The target is a TPR_REGION domain-containing protein from Digenea.

Target sequence: RAAFYQNRAAAKENQRQYESAIEDCSLALSLTPHYLKALNRRAHLYEKLKKWDECLLDMTACCIFEKFKNADNIVFMDQVLKTIGQLKAQEERSKLLHELPSASFIRNYLR

Starting binder sequence: MSFKEYEKELKELIEDGGKDKEKARDLLYQVLGSLKVIRKVVEDEEEGEEISEQIDELFELAVELAEKIEEQQ

Computed backbone of the complex, before any changes:
């Protein structure tokens, strides 16, 4: 049952076994793909591990399934989104030493 | 939400003619990094169409800002 795995993930999270808790959240989601509790938990576990891409994917899914009616989750999603953007900007700055992305580069980047 | 904040900042830089190139560079890379990640959610979720429309709007603004800066060279 999905609830069993979500509950076991909660116990593992309390014991700071974050990667094992993520595995249980993933098992719960394999049984119930729209399981908000498991998605929410896995997003915060990814945050603890600083896996920001995975965190954003899960929290954005939560917001979509909640039809953007949960303000706390929207705020969290926005914070993670900004973190990812800031890390990307810093990474690109160090590679290219202040080059601006061209319109052509932007058009190709998101394809 | 961050999409509205990005939209506002992009429009402000476009209206100012892209004169603050340092801020424009940072904002463009922030937007690109964020949009690349969140586009994966849209592709993987059936109900992601609303976000896809917001992504398209931000993409067009980012291209517009980059074009404005290129005109100043």
């Amino acid at each position: 049952r999905a609830a069993f795995y979500q509950n076991r993930a909660a116990a593992k999270e309390n014991q700071r076994q974050y990667e094992s808790a993520i595995e249980d959240c993933s098992l719960a989601l394999s049984l119930t793909p729209h399981y908000l509790k498991a998605l929410n938990r896995r997003a915060h576990l990814y945050e603890k591990l600083k896996k920001w891409d995975e965190c954003l994917l899960d929290m954005t899914a939560c917001c979509i399934f909640e039809k953007f009616k949960n303000a706390d989750n929207i705020v969290f999603m926005d914070q993670v989104l900004k973190t990812i953007g800031q890390l990307k900007a810093q990474e690109e700055r160090s590679k290219l030493l202040h080059e601006l992305p061209s319109a052509s580069f932007i058009r190709n980047y998101l394809r | 939400m961050s999409f509205k904040e990005y939209e506002k900042e992009l429009k402000e830089l476009i209206e100012d003619g892209g004169k603050d190139k340092e801020k424009a560079r940072d904002l463009l890379y922030q937007v690109l990094g964020s949009l690349k990640v969140i586009r994966k959610v849209v592709e993987d979720e059936e109900e992601g169409e609303e976000i896809s429309e917001q992504i398209d709007e931000l993409f067009e603004l980012a291209v517009e800002l980059a074009e404005k800066i290129e005109e100043q060279q």

All structures and changes in binding described here are computed predictions, and none has been confirmed by measurement.

Does changing the binder's glutamate 70 to isoleucine raise, lower or preserve binding? It is predicted to lower it, so the starting design remains the parent. Glu70, in the binder's third helix, hydrogen bonds to the backbone of target Ala103. Isoleucine's side chain cannot make that bond, which may contribute, but the mutant's position on the target is too uncertain to tell.

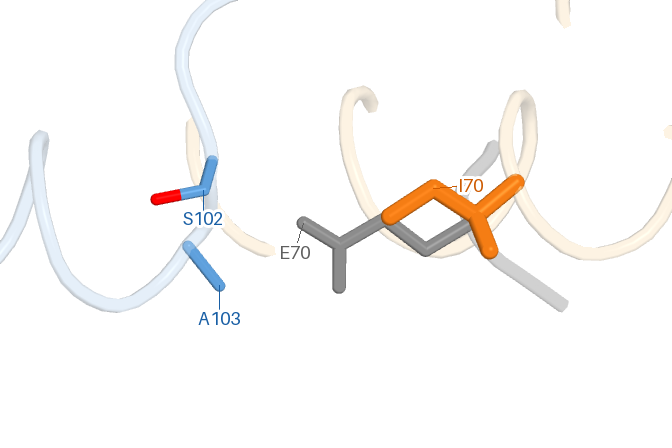
Glutamate 70 to isoleucine near target Ser102 and Ala103, with the old side chain gray, the new one orange and target residues blue. The close-ups each come from a single predicted structure, whose polar contacts are dashed; the text follows the consensus of the predictions, so the two can differ.

What is your call on lysine 21 to phenylalanine: keep, cut or indifferent? Cut; predicted binding worsens. In the parent, Lys21 of the second helix rests against target Leu100. An aromatic ring might seem a good partner for leucine, but this mutant has no reliably modelled placement, so contacts cannot explain the loss.

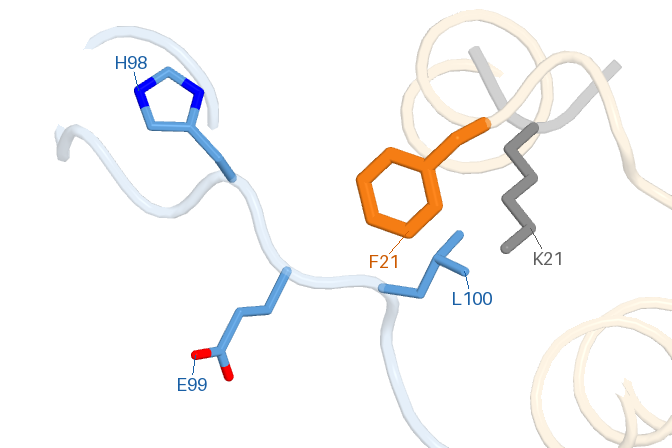
Lysine 21 to phenylalanine, beside target His98, Glu99 and Leu100.

How would you rate glutamine 30 to arginine? Neutral, by prediction, and the parent stays. Both side chains lie against target Gly85 and Gln86 from the second helix, suggesting that a long, flexible arginine can stand in for glutamine. Binder Arg25 also moves away from the like charge of target Arg93 and bonds to the backbone of target Glu92, with no evident net benefit.

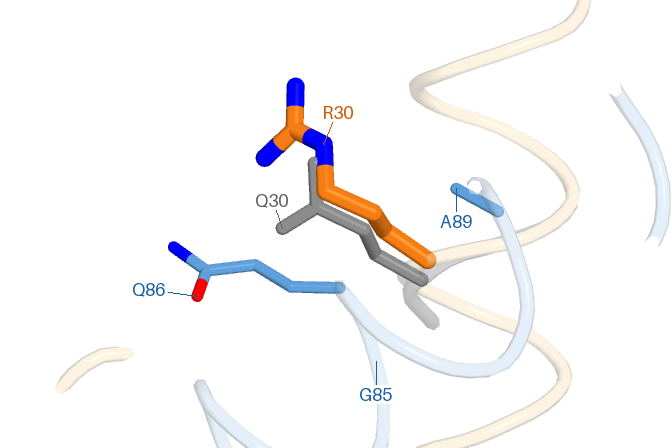
Glutamine 30 to arginine, with target Gly85, Gln86 and Ala89.

Would you keep or drop a mutant combining glutamate 45 to phenylalanine with isoleucine 69 to alanine? Keep it; predicted binding improves greatly, and it becomes the parent. Glu45, in the loop between the second and third helices, touched only target Phe65. Phe45 spreads across Ala61, Ile64 and Phe65, a nonpolar patch that plausibly suits a ring better than a carboxylate. In the third helix, Ala69 retains isoleucine's contact with target Leu100, and Glu47 now reaches target Ile64. Because the replacements came together, neither can be credited alone.

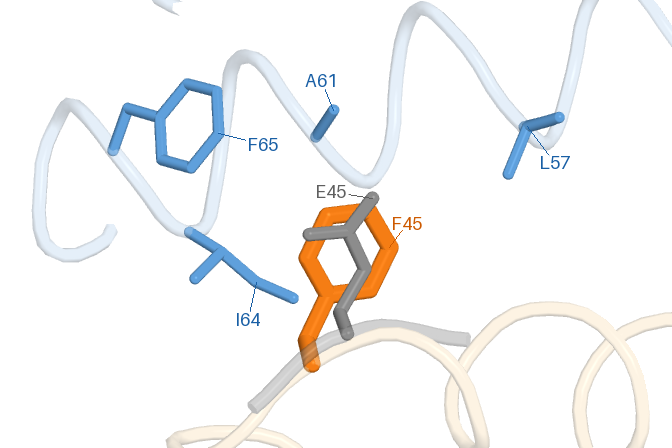
Glutamate 45 to phenylalanine, among target Leu57, Ala61, Ile64 and Phe65.

Is binding gained or reduced with glutamine 30 to asparagine? Sharply reduced, the prediction says, and the mutant is discarded. Asparagine keeps the amide but is one carbon shorter, and it touches target Ala89 instead of Gly85 and Gln86. Since arginine held those contacts and was tolerated, reach seems to matter here.

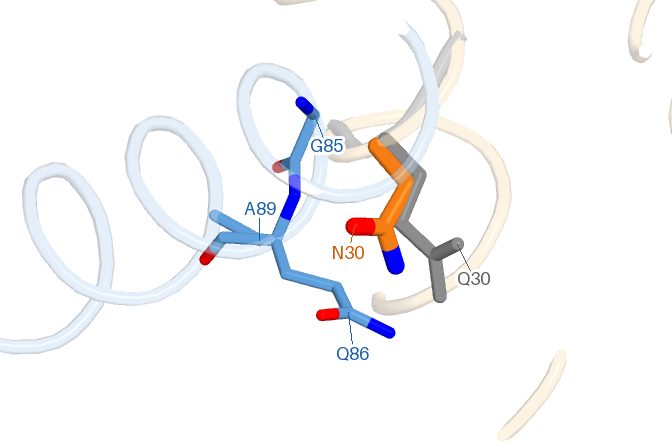
Glutamine 30 to asparagine, with target Gly85, Gln86 and Ala89.

Does arginine 25 to histidine hurt or help? Neither, as modelled, so arginine stays. From the second helix, Arg25 hydrogen bonds to the backbone of target Glu92, His98 and Glu99. Histidine gives up those bonds but nestles against Glu92, Arg93, His98 and Leu100, while the backbone of binder Glu22 bonds to target Arg93. The new contacts may offset the lost ones.

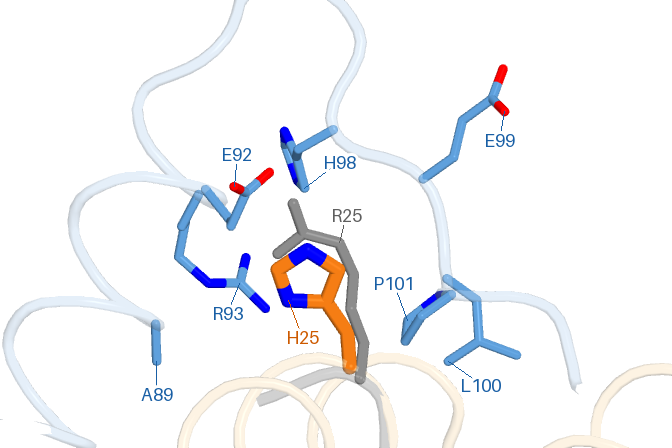
Arginine 25 to histidine, with target Glu92, Arg93, His98, Glu99 and Leu100.

Will arginine 39 to phenylalanine raise, lower or preserve binding? It is expected to preserve it, and the parent is unchanged. Arg39, late in the second helix, leans on target Leu110 and hydrogen bonds to its backbone, whereas phenylalanine only grazes that residue. The bond appears dispensable, perhaps because water competes for it at the edge of the interface.

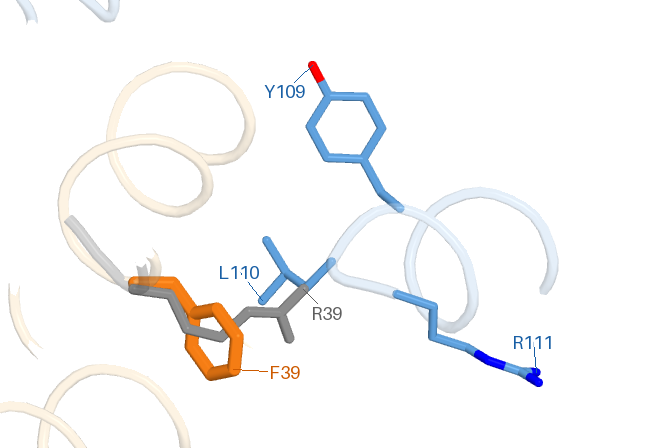
Arginine 39 to phenylalanine, near target Tyr109, Leu110 and Arg111.

Keep, cut or indifferent: glutamine 30 to threonine together with alanine 66 to tryptophan? Cut; computed binding is much worse, and the mutant has no dependable position on the target. Threonine may be too short to cover target Gly85 and Gln86 as glutamine does. Ala66, in the third helix, sits just off target Leu100 through Ala103 and Ile106, where tryptophan may not fit. Either replacement, or both, could be responsible.

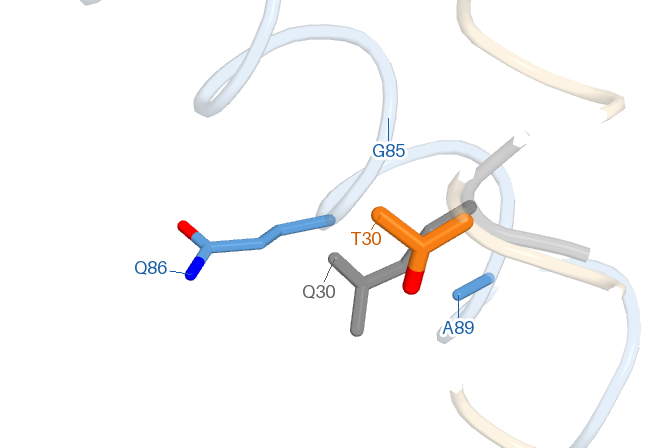
Glutamine 30 to threonine, with target Gly85, Gln86 and Ala89.

How does alanine 69 to leucine, paired with glutamate 70 to methionine, rate? Most likely neutral in its predicted effect, so neither is adopted. Leu69 meets target Leu100 just as alanine does. Met70 loses the contact that glutamate makes with target Ser102 in this parent and finds no lasting substitute. The added nonpolar bulk seems to reach nothing new, although opposing effects could be cancelling.

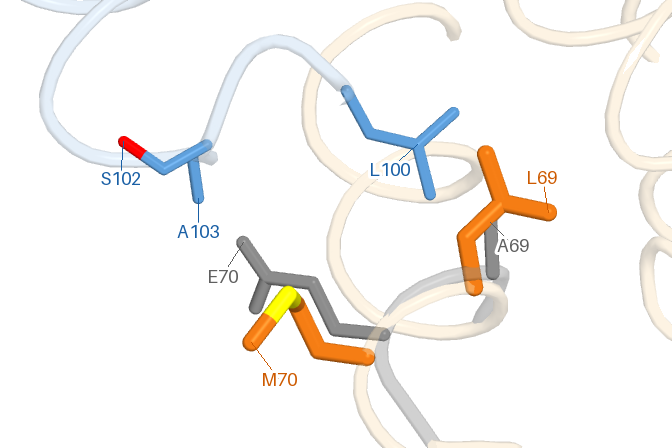
Alanine 69 to leucine and glutamate 70 to methionine, near target Leu100, Ser102 and Ala103.

Would you keep the alanine 66 to aspartate mutant or drop it? Drop it; modelled binding suffers. Where alanine sat lightly against the target, aspartate presses on Ile106, putting a charge beside a hydrocarbon with no compensating partner, which is probably costly. Binder Arg25 also loses its bond to the backbone of target His98, and binder Glu70 leaves target Ser102.

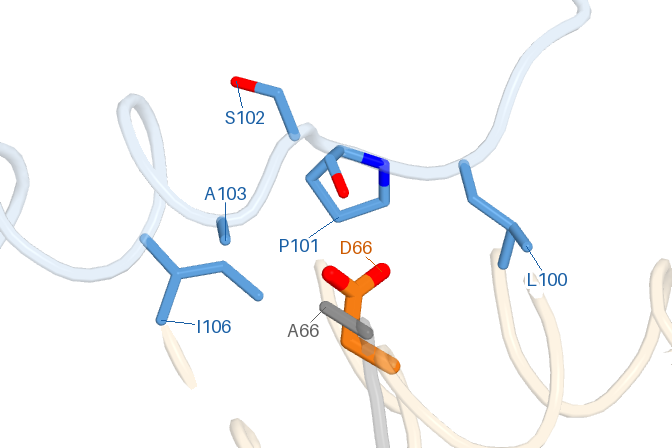
Alanine 66 to aspartate, with target Leu100, Pro101, Ser102, Ala103 and Ile106.

With glutamate 70 to asparagine, is binding gained or reduced? Gained, according to the prediction, and this mutant is the new parent. Glutamate merely touched target Ser102, while asparagine lies against Leu100 and hydrogen bonds to the backbone of Pro101. Its amide can donate a hydrogen to a backbone carbonyl, which the side chains of glutamate, isoleucine and methionine cannot, and that may be its advantage.

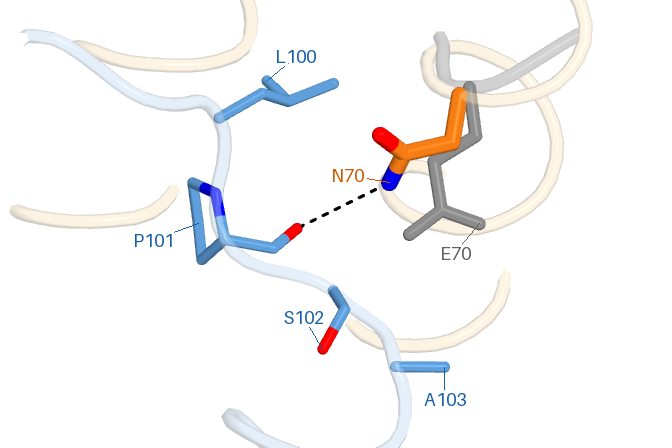
Glutamate 70 to asparagine, with target Leu100, Pro101, Ser102 and Ala103.

Say whether serine 34 to alanine hurts or helps. It hurts predicted binding, and serine is retained. Ser34, midway along the second helix, hydrogen bonds to the backbone of target Leu81 and Gly85. Alanine still touches Leu81 but lacks the hydroxyl. Binder Val37 also loses target Asp53 and Leu56, and a new salt bridge from binder Glu9 to target Lys82 apparently fails to compensate. The hydroxyl may hold the helix in register.

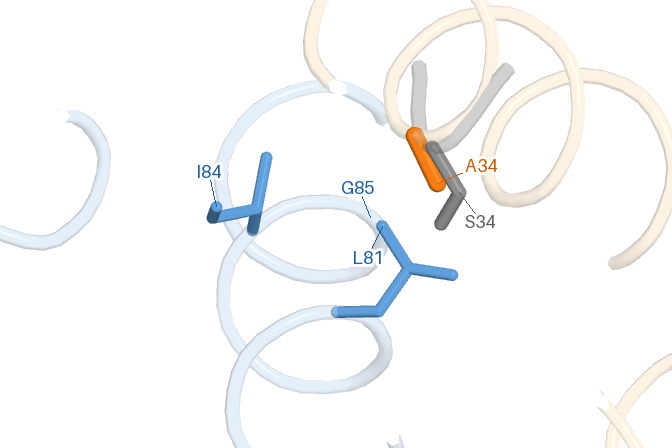
Serine 34 to alanine, beside target Leu81, Ile84 and Gly85.

Indicate whether phenylalanine 59 to lysine raises, lowers or preserves binding. It raises predicted binding, and the mutant takes over as parent. Phe59, in the third helix, covered target Ile106, Arg107 and Leu110; lysine keeps only Leu110. However, binder Glu60 replaces Glu67 as the salt-bridge partner of target Arg107, binder Lys36 bonds to the backbone of target Tyr109, and binder Lys21 contacts target Leu100. Removing the ring may let the neighbors settle better, so the gain could be indirect.

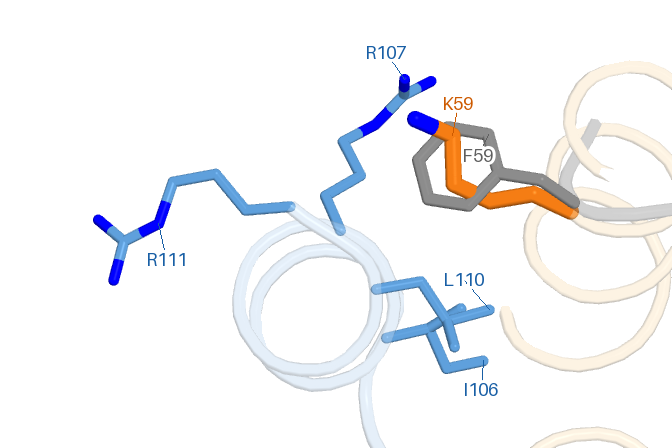
Phenylalanine 59 to lysine, with target Ile106, Arg107, Leu110 and Arg111.

Give a call on glutamine 30 to glutamate plus glutamate 47 to leucine: keep, cut or indifferent? Cut; predicted binding falls steeply. Glu30 stays on target Gly85 and Gln86 and even adds a salt bridge to Lys82. Leu47, early in the third helix, only brushes target Ile64, against which glutamate rested. Further away, binder Lys21 loses target Leu100 and binder Arg25 loses target Glu92. The blame cannot be divided, but a new salt bridge clearly does not guarantee a better prediction.

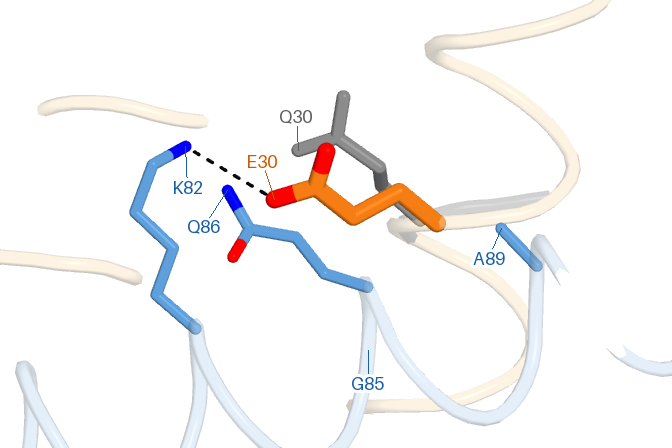
Glutamine 30 to glutamate, with target Lys82, Gly85, Gln86 and Ala89.

How would you rate serine 34 to alanine in the parent that now carries Lys59? Very harmful, as computed, so serine again stays. The hydrogen bonds to the backbone of target Leu81 and Gly85 disappear as before, and this time binder Lys21 and Arg25 let go of target Leu100 and Glu92, respectively. A loss in both parents supports the idea that this hydroxyl anchors the helix.

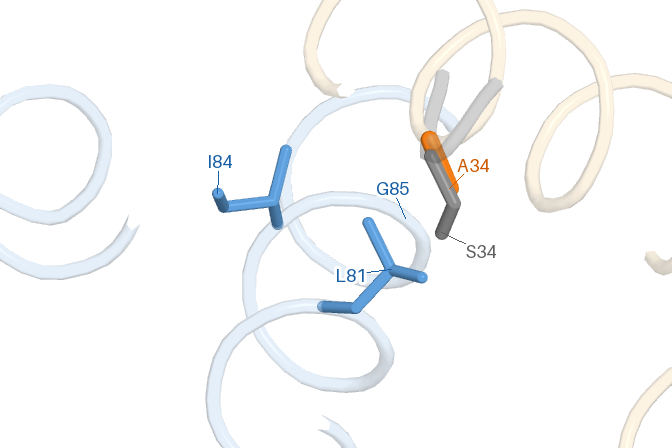
Serine 34 to alanine, shown with target Leu81, Ile84 and Gly85.

Is the tyrosine 6 to phenylalanine mutant one to keep or drop? Either way; predicted binding hardly shifts, and the parent stands. Tyr6, in the first helix, only skims target Leu81, Lys82 and Gly85, and phenylalanine makes no persistent contact. The tyrosine hydroxyl seems to contribute little.

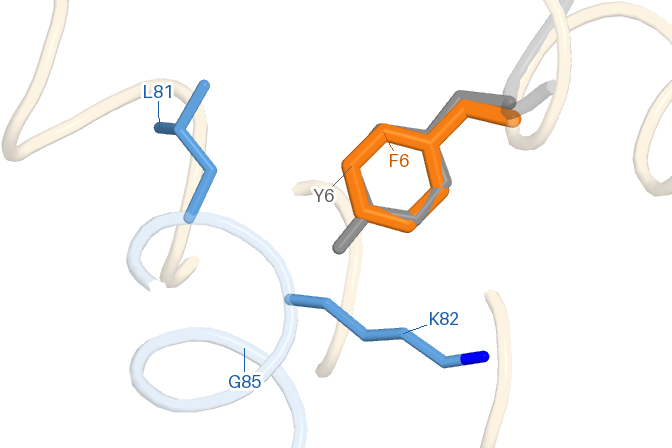
Tyrosine 6 to phenylalanine, near target Leu81, Lys82 and Gly85.

Is binding gained or reduced with aspartate 44 to asparagine? Neither; the prediction is essentially unchanged, and aspartate stays. This loop residue has no lasting contact with the target, and asparagine comes only faintly against target Leu57. The charge presumably matters little at the margin of the interface.

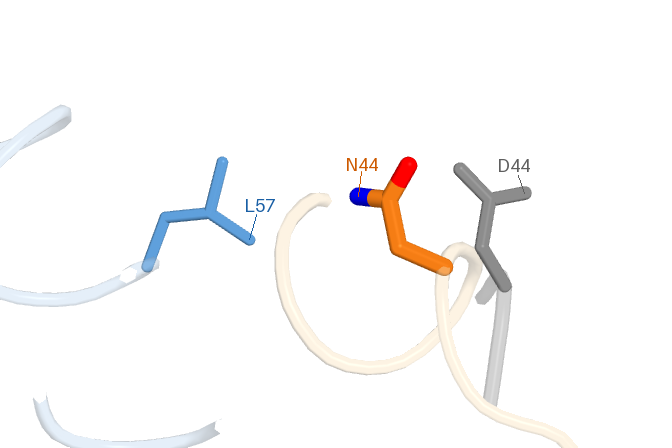
Aspartate 44 to asparagine, near target Leu57.

The best design overall carries glutamate 45 to phenylalanine, phenylalanine 59 to lysine, isoleucine 69 to alanine and glutamate 70 to asparagine. It is predicted to bind far better than the starting design, with a confidently modelled interface.

Final binder sequence: MSFKEYEKELKELIEDGGKDKEKARDLLYQVLGSLKVIRKVVEDFEEGEEISEQIDELKELAVELAEKANEQQ

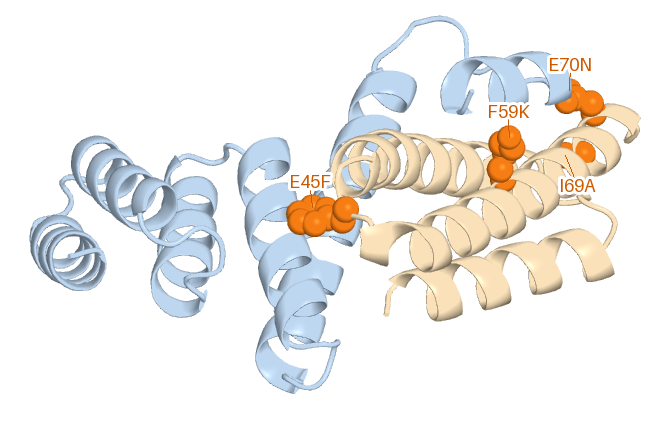
The whole final complex, with the target pale blue, the binder pale orange and the side chains that differ from the start as orange spheres.

For this target, the predictions favor a binder whose second helix carries most of the interface. Its Tyr29, Leu32, Leu35, Val37, Ile38 and Val41 supply nonpolar contact with target residues including Leu56, Leu81, Ile84, Pro101, Ile106 and Leu110, although none of these binder positions was varied. Along that helix, the predictions favor serine's hydroxyl at 34, bonded to the backbone of target Leu81 and Gly85, and a long side chain such as glutamine or arginine at 30, across target Gly85 and Gln86.

Beyond that helix, they favor asparagine at binder position 70 for the backbone of target Pro101, lysine over phenylalanine at 59, and a small, uncharged residue at 66. Phenylalanine at 45, on target Ala61, Ile64 and Phe65, is favored in combination with alanine at 69. Binder positions 6, 25, 39 and 44 tolerate the replacements tried.

The predictions argue against removing the hydroxyl at binder position 34, shortening 30, or placing aspartate at 66, phenylalanine at 21 or isoleucine at 70. They also disfavor the pairings of Thr30 with Trp66 and of Glu30 with Leu47.